The target was the DUF1492 domain-containing protein of Mogibacterium diversum, possibly a single domain of it: MNINKYLMQIRFLNRKIRRLRADIEILREHCDLCAIELDPNKVQKSRNFSNPIDYVIDKERELNDAIREVDNKRSEIIKMIELVENPKAYEILYMYYVQEYEMKTICEILDITYSWGYKLKKTGLDIIRQKTTQ

The starting binder was a 120-residue nanobody, numbered sequentially like the target: EVQLVESGGGLVQAGGSLRLSCAASGFTSSKWSSYWYRQAPGKEREWVAAIYFTGKIFYADSVKGRFTISRDNSKNTVYLQMNSLKPEDTAVYYCNVKLYPSPNYAYTYWGQGTQVTVSS

The site was largely helical, taking in target residues R18, E82, P87, K88, Y90, E91, Y94, M95, Q99, I109 and L110, with V84 to N86, E100 and Y101 in loops. All structures and binding effects described here were computed, and none was measured. The starting nanobody, which could not be placed confidently on the target, was the first template. Substitutions always refer to the binder.

## Variant 1: position 53

F53->Y in CDR2 left predicted affinity about the same. Neither version had a reliable pose, so the added hydroxyl could not be interpreted, and the template stayed.

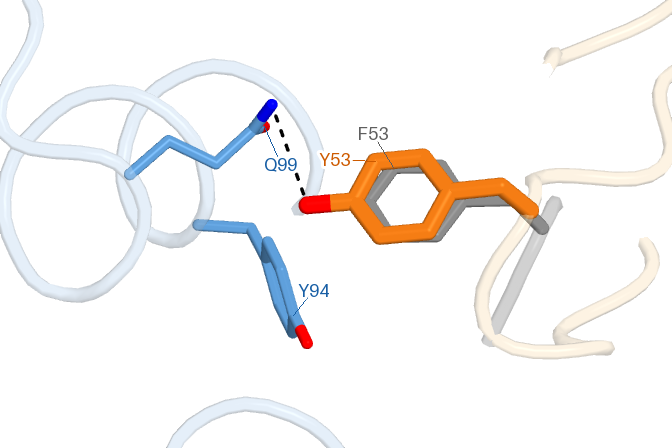
F53->Y with target Y94 and Q99, showing the old side chain in gray, the new in orange and target residues in blue. These views use one predicted model apiece and draw its polar contacts as dashes; some don't hold up in repeat predictions, and the text doesn't count them.

## Variant 2: position 98

K98->R in CDR3 was predicted to improve binding greatly. A defined complex emerged, with R98 forming a salt bridge to target E91. Lysine carries the same charge, so the advantage probably lay in arginine's longer reach and flat guanidinium, which pairs well with a carboxylate. This became the template.

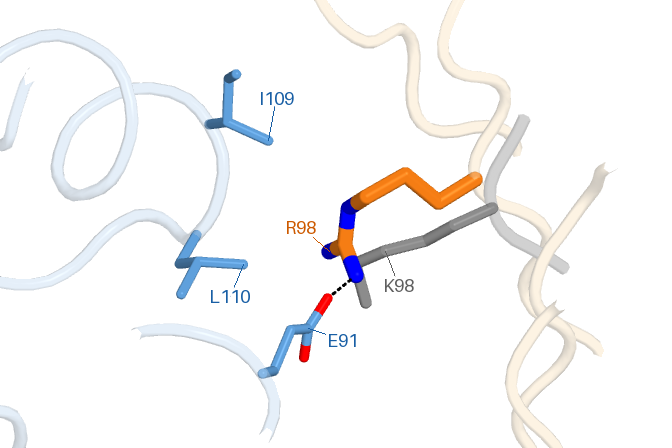
K98->R with target E91, I109 and L110.

## Variant 3: position 52

With Y52->G in CDR2, predicted affinity fell sharply. The tyrosine had rested against target Y90 and E91, hydrogen bonding to E91 and the backbone of P87. Glycine offered none of this, and the pose became unreliable, perhaps because a central packing surface was gone. The template was kept.

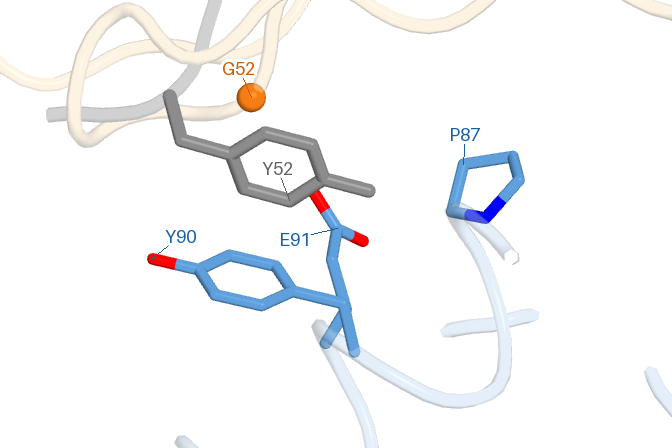
Y52->G with target P87, Y90 and E91.

## Variant 4: positions 53, 54, 58 and 98

F53->Y, T54->L and F58->Y in CDR2, with R98->E in CDR3, were predicted to impair binding severely, and no dependable pose remained. In the template, F53 lay against target Y94 and Q99, T54 hydrogen bonded to target Y90, and F58 covered target E85, P87 and Y90. Putting an acid opposite target E91 was the obvious suspect, though four simultaneous changes left that unproven.

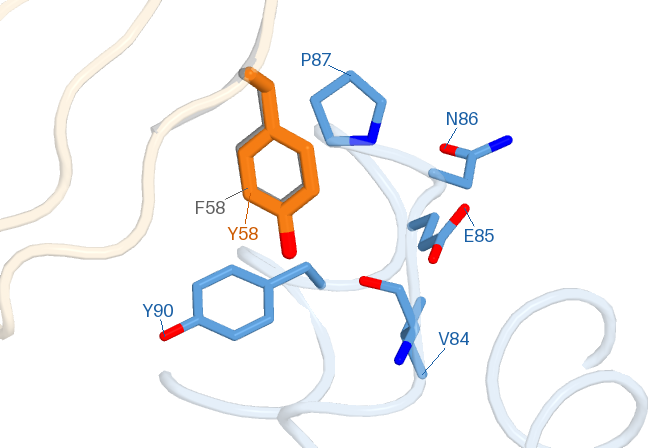
F58->Y with target V84, E85, N86, P87 and Y90, the variant laid onto the template's pose.

## Variant 5: position 98

R98->W alone produced a large fall in predicted affinity. Tryptophan could not replace the salt bridge to target E91, and the nanobody lost its defined placement. Bulk was apparently no substitute for the guanidinium, and R98 stayed.

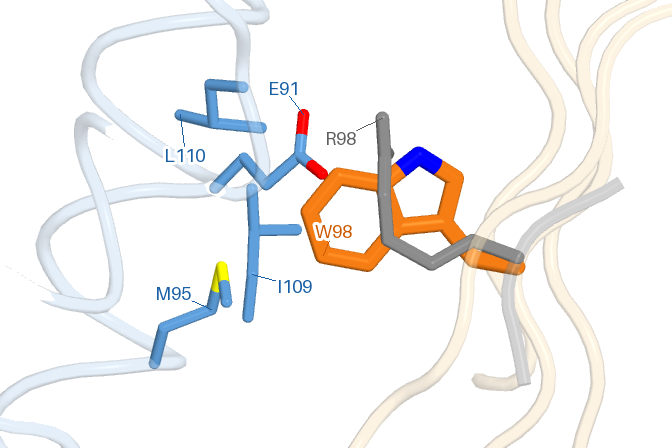
R98->W with target E91, M95, I109 and L110.

## Variant 6: positions 54, 56, 100 and 105

Predicted affinity dropped steeply for T54->K and K56->I in CDR2 combined with Y100->V and Y105->W in CDR3. T54 and K56 had hydrogen bonded to target Y90 and the backbone of target E82, respectively. Y100 had leaned on target Y101, which also bonded to the backbone of binder Y105. With both loops altered and no reliable pose, the damage could not be assigned to one substitution.

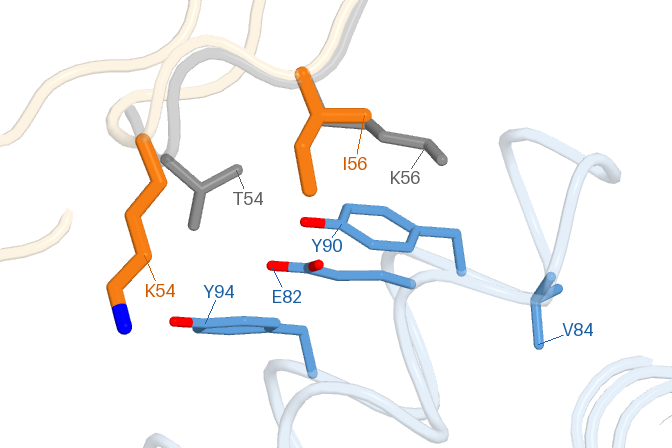
K56->I and T54->K with target E82, V84, Y90 and Y94, the variant laid onto the template's pose.

## Variant 7: positions 52 and 104

Y52->F in CDR2 and N104->H in CDR3 were together predicted to improve binding. F52 gave up both of the tyrosine's hydrogen bonds but still packed against target Y90 and E91, suggesting that the ring mattered more than the hydroxyl. Residue 104 only grazed target Y101 and T105 before and after, while binder F58 gained contact with target N86. Neither substitution could be credited alone, and both entered the template.

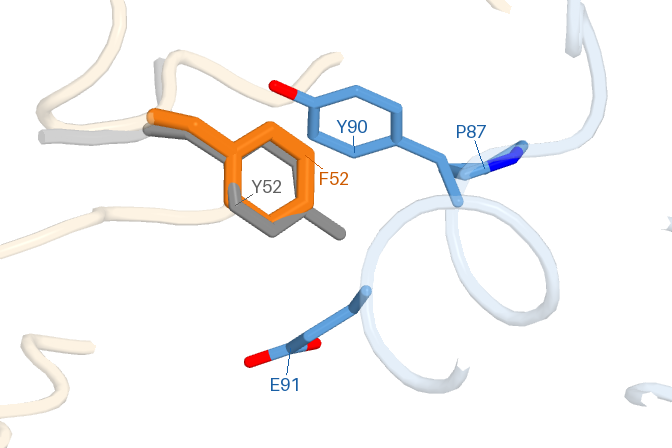
Y52->F with target P87, Y90 and E91.

## Variant 8: positions 53 and 102

F53->L in CDR2 with S102->T in CDR3 made little difference to predicted affinity. Leucine kept the contact with target Y94 but not Q99, and residue 102 lost its backbone hydrogen bond to target Y101. A salt bridge from binder K56 to target E85 and a hydrogen bond from binder Y100 to target E91 also disappeared. These interactions seemed dispensable, but the template was unchanged.

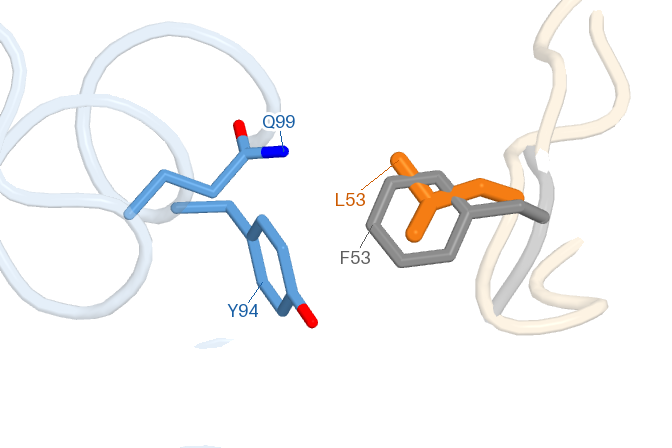
F53->L with target Y94 and Q99.

## Variant 9: positions 98 and 108

The CDR3 pair R98->Y and T108->P was predicted to impair binding heavily, leaving the pose uncertain. R98 had been packing against target I109 as well as pairing with E91, whereas T108 only brushed I109. Losing the arginine was the likelier cause, although proline could also have distorted the loop.

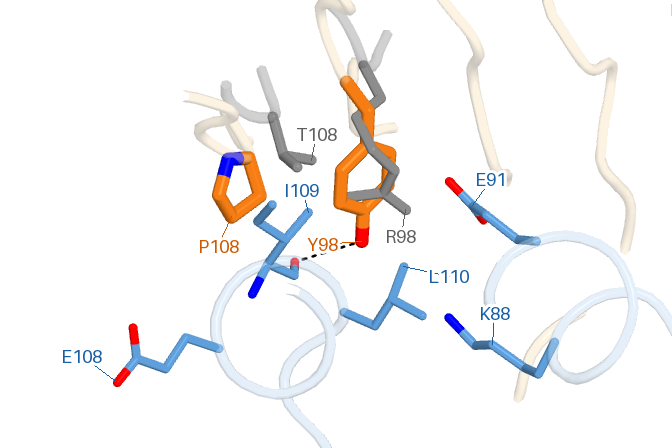
R98->Y and T108->P with target K88, E91, E108, I109 and L110.

## Variant 10: positions 35, 100, 103 and 105

Predicted affinity rose with Y35->F in CDR1 plus Y100->F, P103->R and Y105->R in CDR3. Both new phenylalanines gave up hydrogen bonds to target E91. F35 kept only a marginal contact with it, and residue 100 shifted its packing from target M95 and Q99 to Q99 and Y101. R105 preserved the backbone hydrogen bond to target Y101, while R103 came close to the like-charged target R18.

Binder K56, F58 and S102 also each lost an interaction, so the contacts did not readily explain the gain. Added positive charge may have suited this glutamate-rich site. All four substitutions were carried into the template.

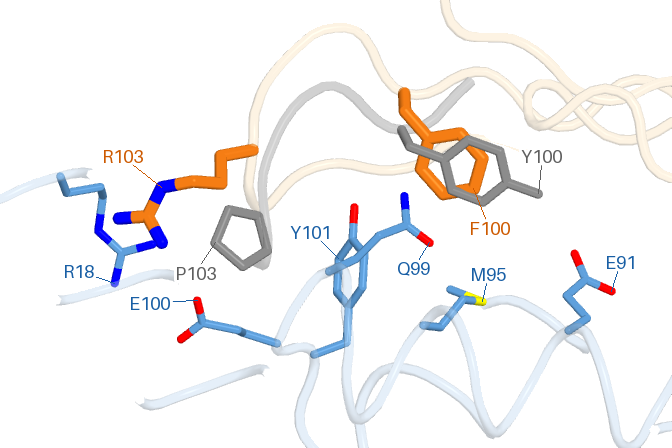
Y100->F and P103->R with target R18, E91, M95, Q99, E100 and Y101.

## Variant 11: positions 35 and 98

Combining the reversion F35->Y with R98->Y lowered predicted affinity drastically, and the pose was no longer trustworthy. In this template R98 paired with target E91 and lay against I109 and L110, despite the nearby positive charge of target K88. Earlier templates had accommodated Y35, which pointed to the missing arginine as the main problem.

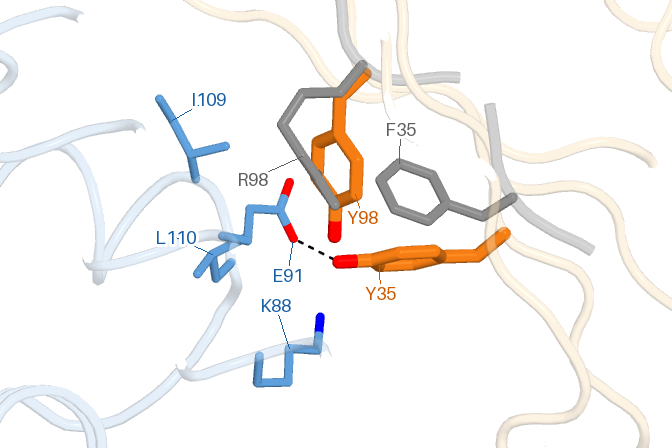
R98->Y and F35->Y with target K88, E91, I109 and L110.

## Variant 12: positions 52, 58, 98 and 100

F52->V and F58->D in CDR2, together with R98->K and F100->L in CDR3, were predicted to impair binding greatly. No clear pose survived. Three rings that had covered target P87, Y90, Q99 and Y101 were removed, and an acid was introduced where F58 had met target E85. Lysine at 98 had also lacked a pose in the starting design, so several causes were plausible.

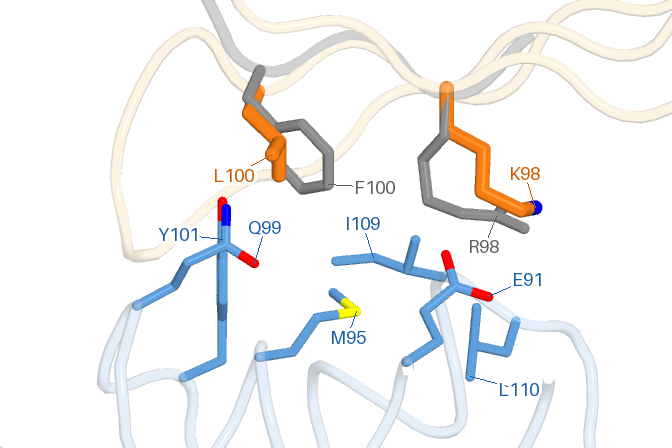
R98->K and F100->L with target E91, M95, Q99, Y101, I109 and L110, the variant laid onto the template's pose.

## Variant 13: positions 58 and 98

For F58->M with R98->N, predicted affinity fell a long way. The complex remained defined, with methionine touching target E85, P87 and Y90 as phenylalanine had, and binder F100 gaining target M95. The short, neutral asparagine hydrogen bonded to target E91 but lost the salt bridge and the packing against I109 and L110. That looked the more costly change, though it was not isolated.

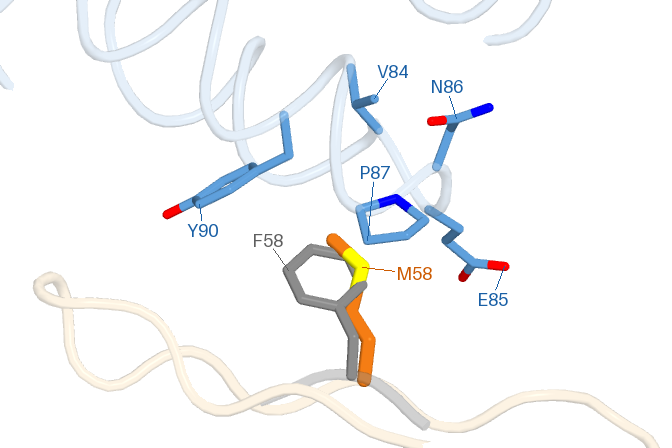
F58->M with target V84, E85, N86, P87 and Y90.

## Variant 14: position 33

S33->N in CDR1 had no appreciable effect on predicted affinity. Serine had made no consistent contact, whereas asparagine hydrogen bonded to target E91. Binder F100 and R103 gained contacts with target M95 and Y101, respectively, but binder T108 lost its hydrogen bond to the backbone of target I109. Gains and losses may have cancelled, and the template kept serine.

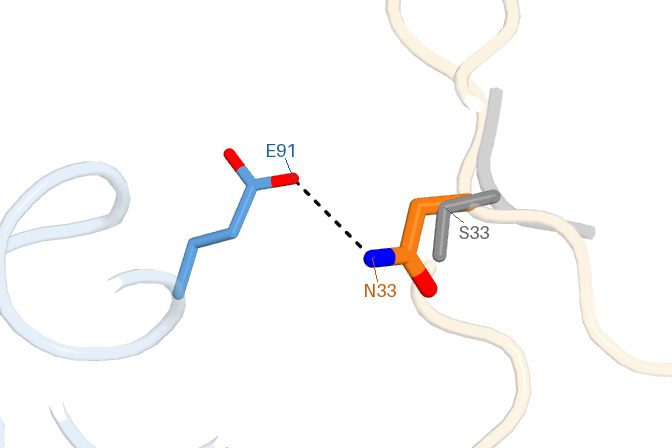
S33->N with target E91.

## Variant 15: position 52

On its own, F52->V was predicted to impair binding severely. Valine still touched target Y90 and E91, but the surroundings rearranged. Binder S33 and F53 picked up contacts with target E91, while R98 lost its packing against that residue and F100 came away from target Q99 and Y101. The ring at 52 may therefore have helped seat CDR3 as well, and it was retained.

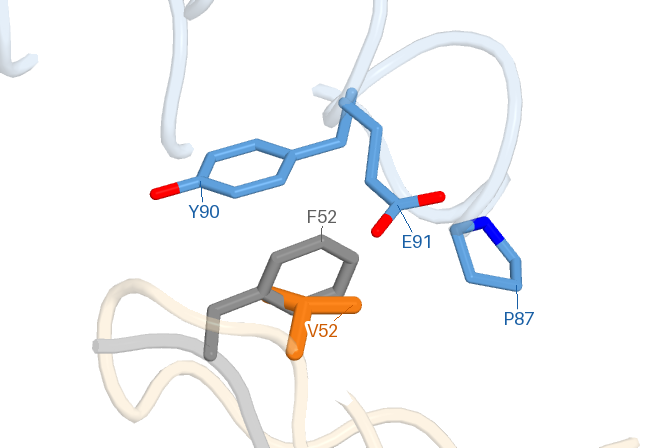
F52->V with target P87, Y90 and E91.

## Variant 16: positions 54 and 104

T54->L in CDR2 with H104->E in CDR3 brought a steep decline in predicted affinity. Leucine still met target Y94 but could not hydrogen bond to Y90, and binder T108 lost its bond to target I109. Binder F100 and S102 gained contacts without rescuing the variant. Residue 104 stayed peripheral, though its new negative charge may have been unwelcome on this acidic surface. Either substitution could have been responsible.

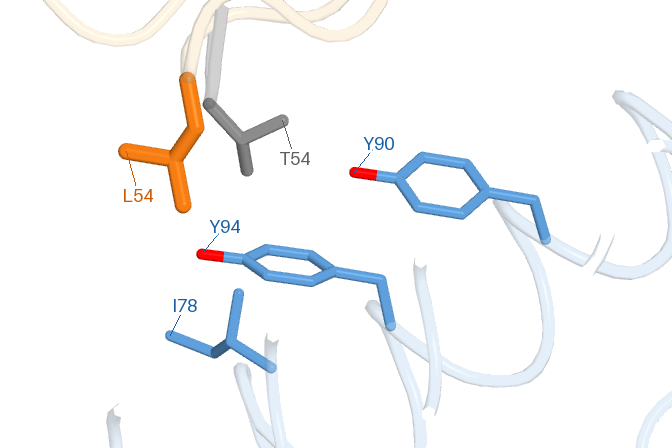
T54->L with target I78, Y90 and Y94.

## Variant 17: positions 52 and 103

Predicted affinity fell with F52->A in CDR2 and R103->Y in CDR3. Y103 escaped the like charge of target R18 and packed against target Y101. Alanine still touched target Y90 and E91, and binder F35 and A50 now met target P87, but R98 lost its salt bridge and F100 left target Q99. Removing the ring again seemed to unsettle CDR3. Y103 may have softened the loss, but it was never tested alone.

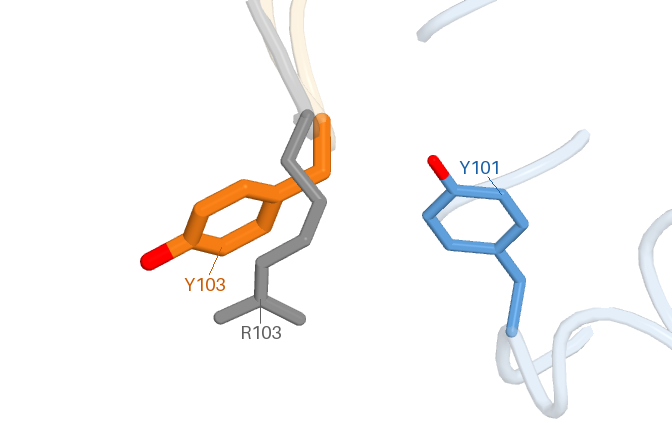
R103->Y with target Y101, the template laid onto the variant's pose.

## What the target wants

Variant 10 was the best overall, with a confidently modelled interface and much higher predicted affinity than the start. It carried Y35->F, Y52->F, K98->R, Y100->F, P103->R, N104->H and Y105->R.

Its sequence was: EVQLVESGGGLVQAGGSLRLSCAASGFTSSKWSSFWYRQAPGKEREWVAAIFFTGKIFYADSVKGRFTISRDNSKNTVYLQMNSLKPEDTAVYYCNVRLFPSRHRAYTYWGQGTQVTVSS

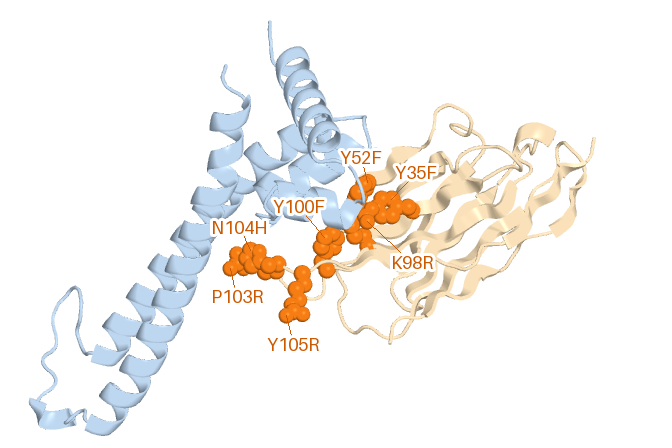
The final complex, with the target pale blue, the binder pale orange and side chains that differ from the start as orange spheres.

Above all, the predictions favored arginine at binder position 98, paired with target E91 and lying against I109 and L110. Next came an aromatic ring at 52, against target Y90 and E91, with no apparent need for a hydroxyl.

The supporting positions were less cleanly tested. The favored design used hydrophobic side chains at 47 and 58 over target P87, at 53 against Y94, and at 100 against Q99 and Y101. Hydrogen bonds ran from binder T54 to target Y90, from K56 and T108 to the target backbone, and from the backbone of R105 to target Y101.

The predictions argued against replacing R98, even with lysine, and against shrinking residue 52. More tentatively, they disfavored losing the hydroxyl at 54 or adding acidic side chains. An extra neutral hydrogen bond to target E91 brought no predicted benefit, so preserving the salt bridge and the ring packing around it appeared to matter more.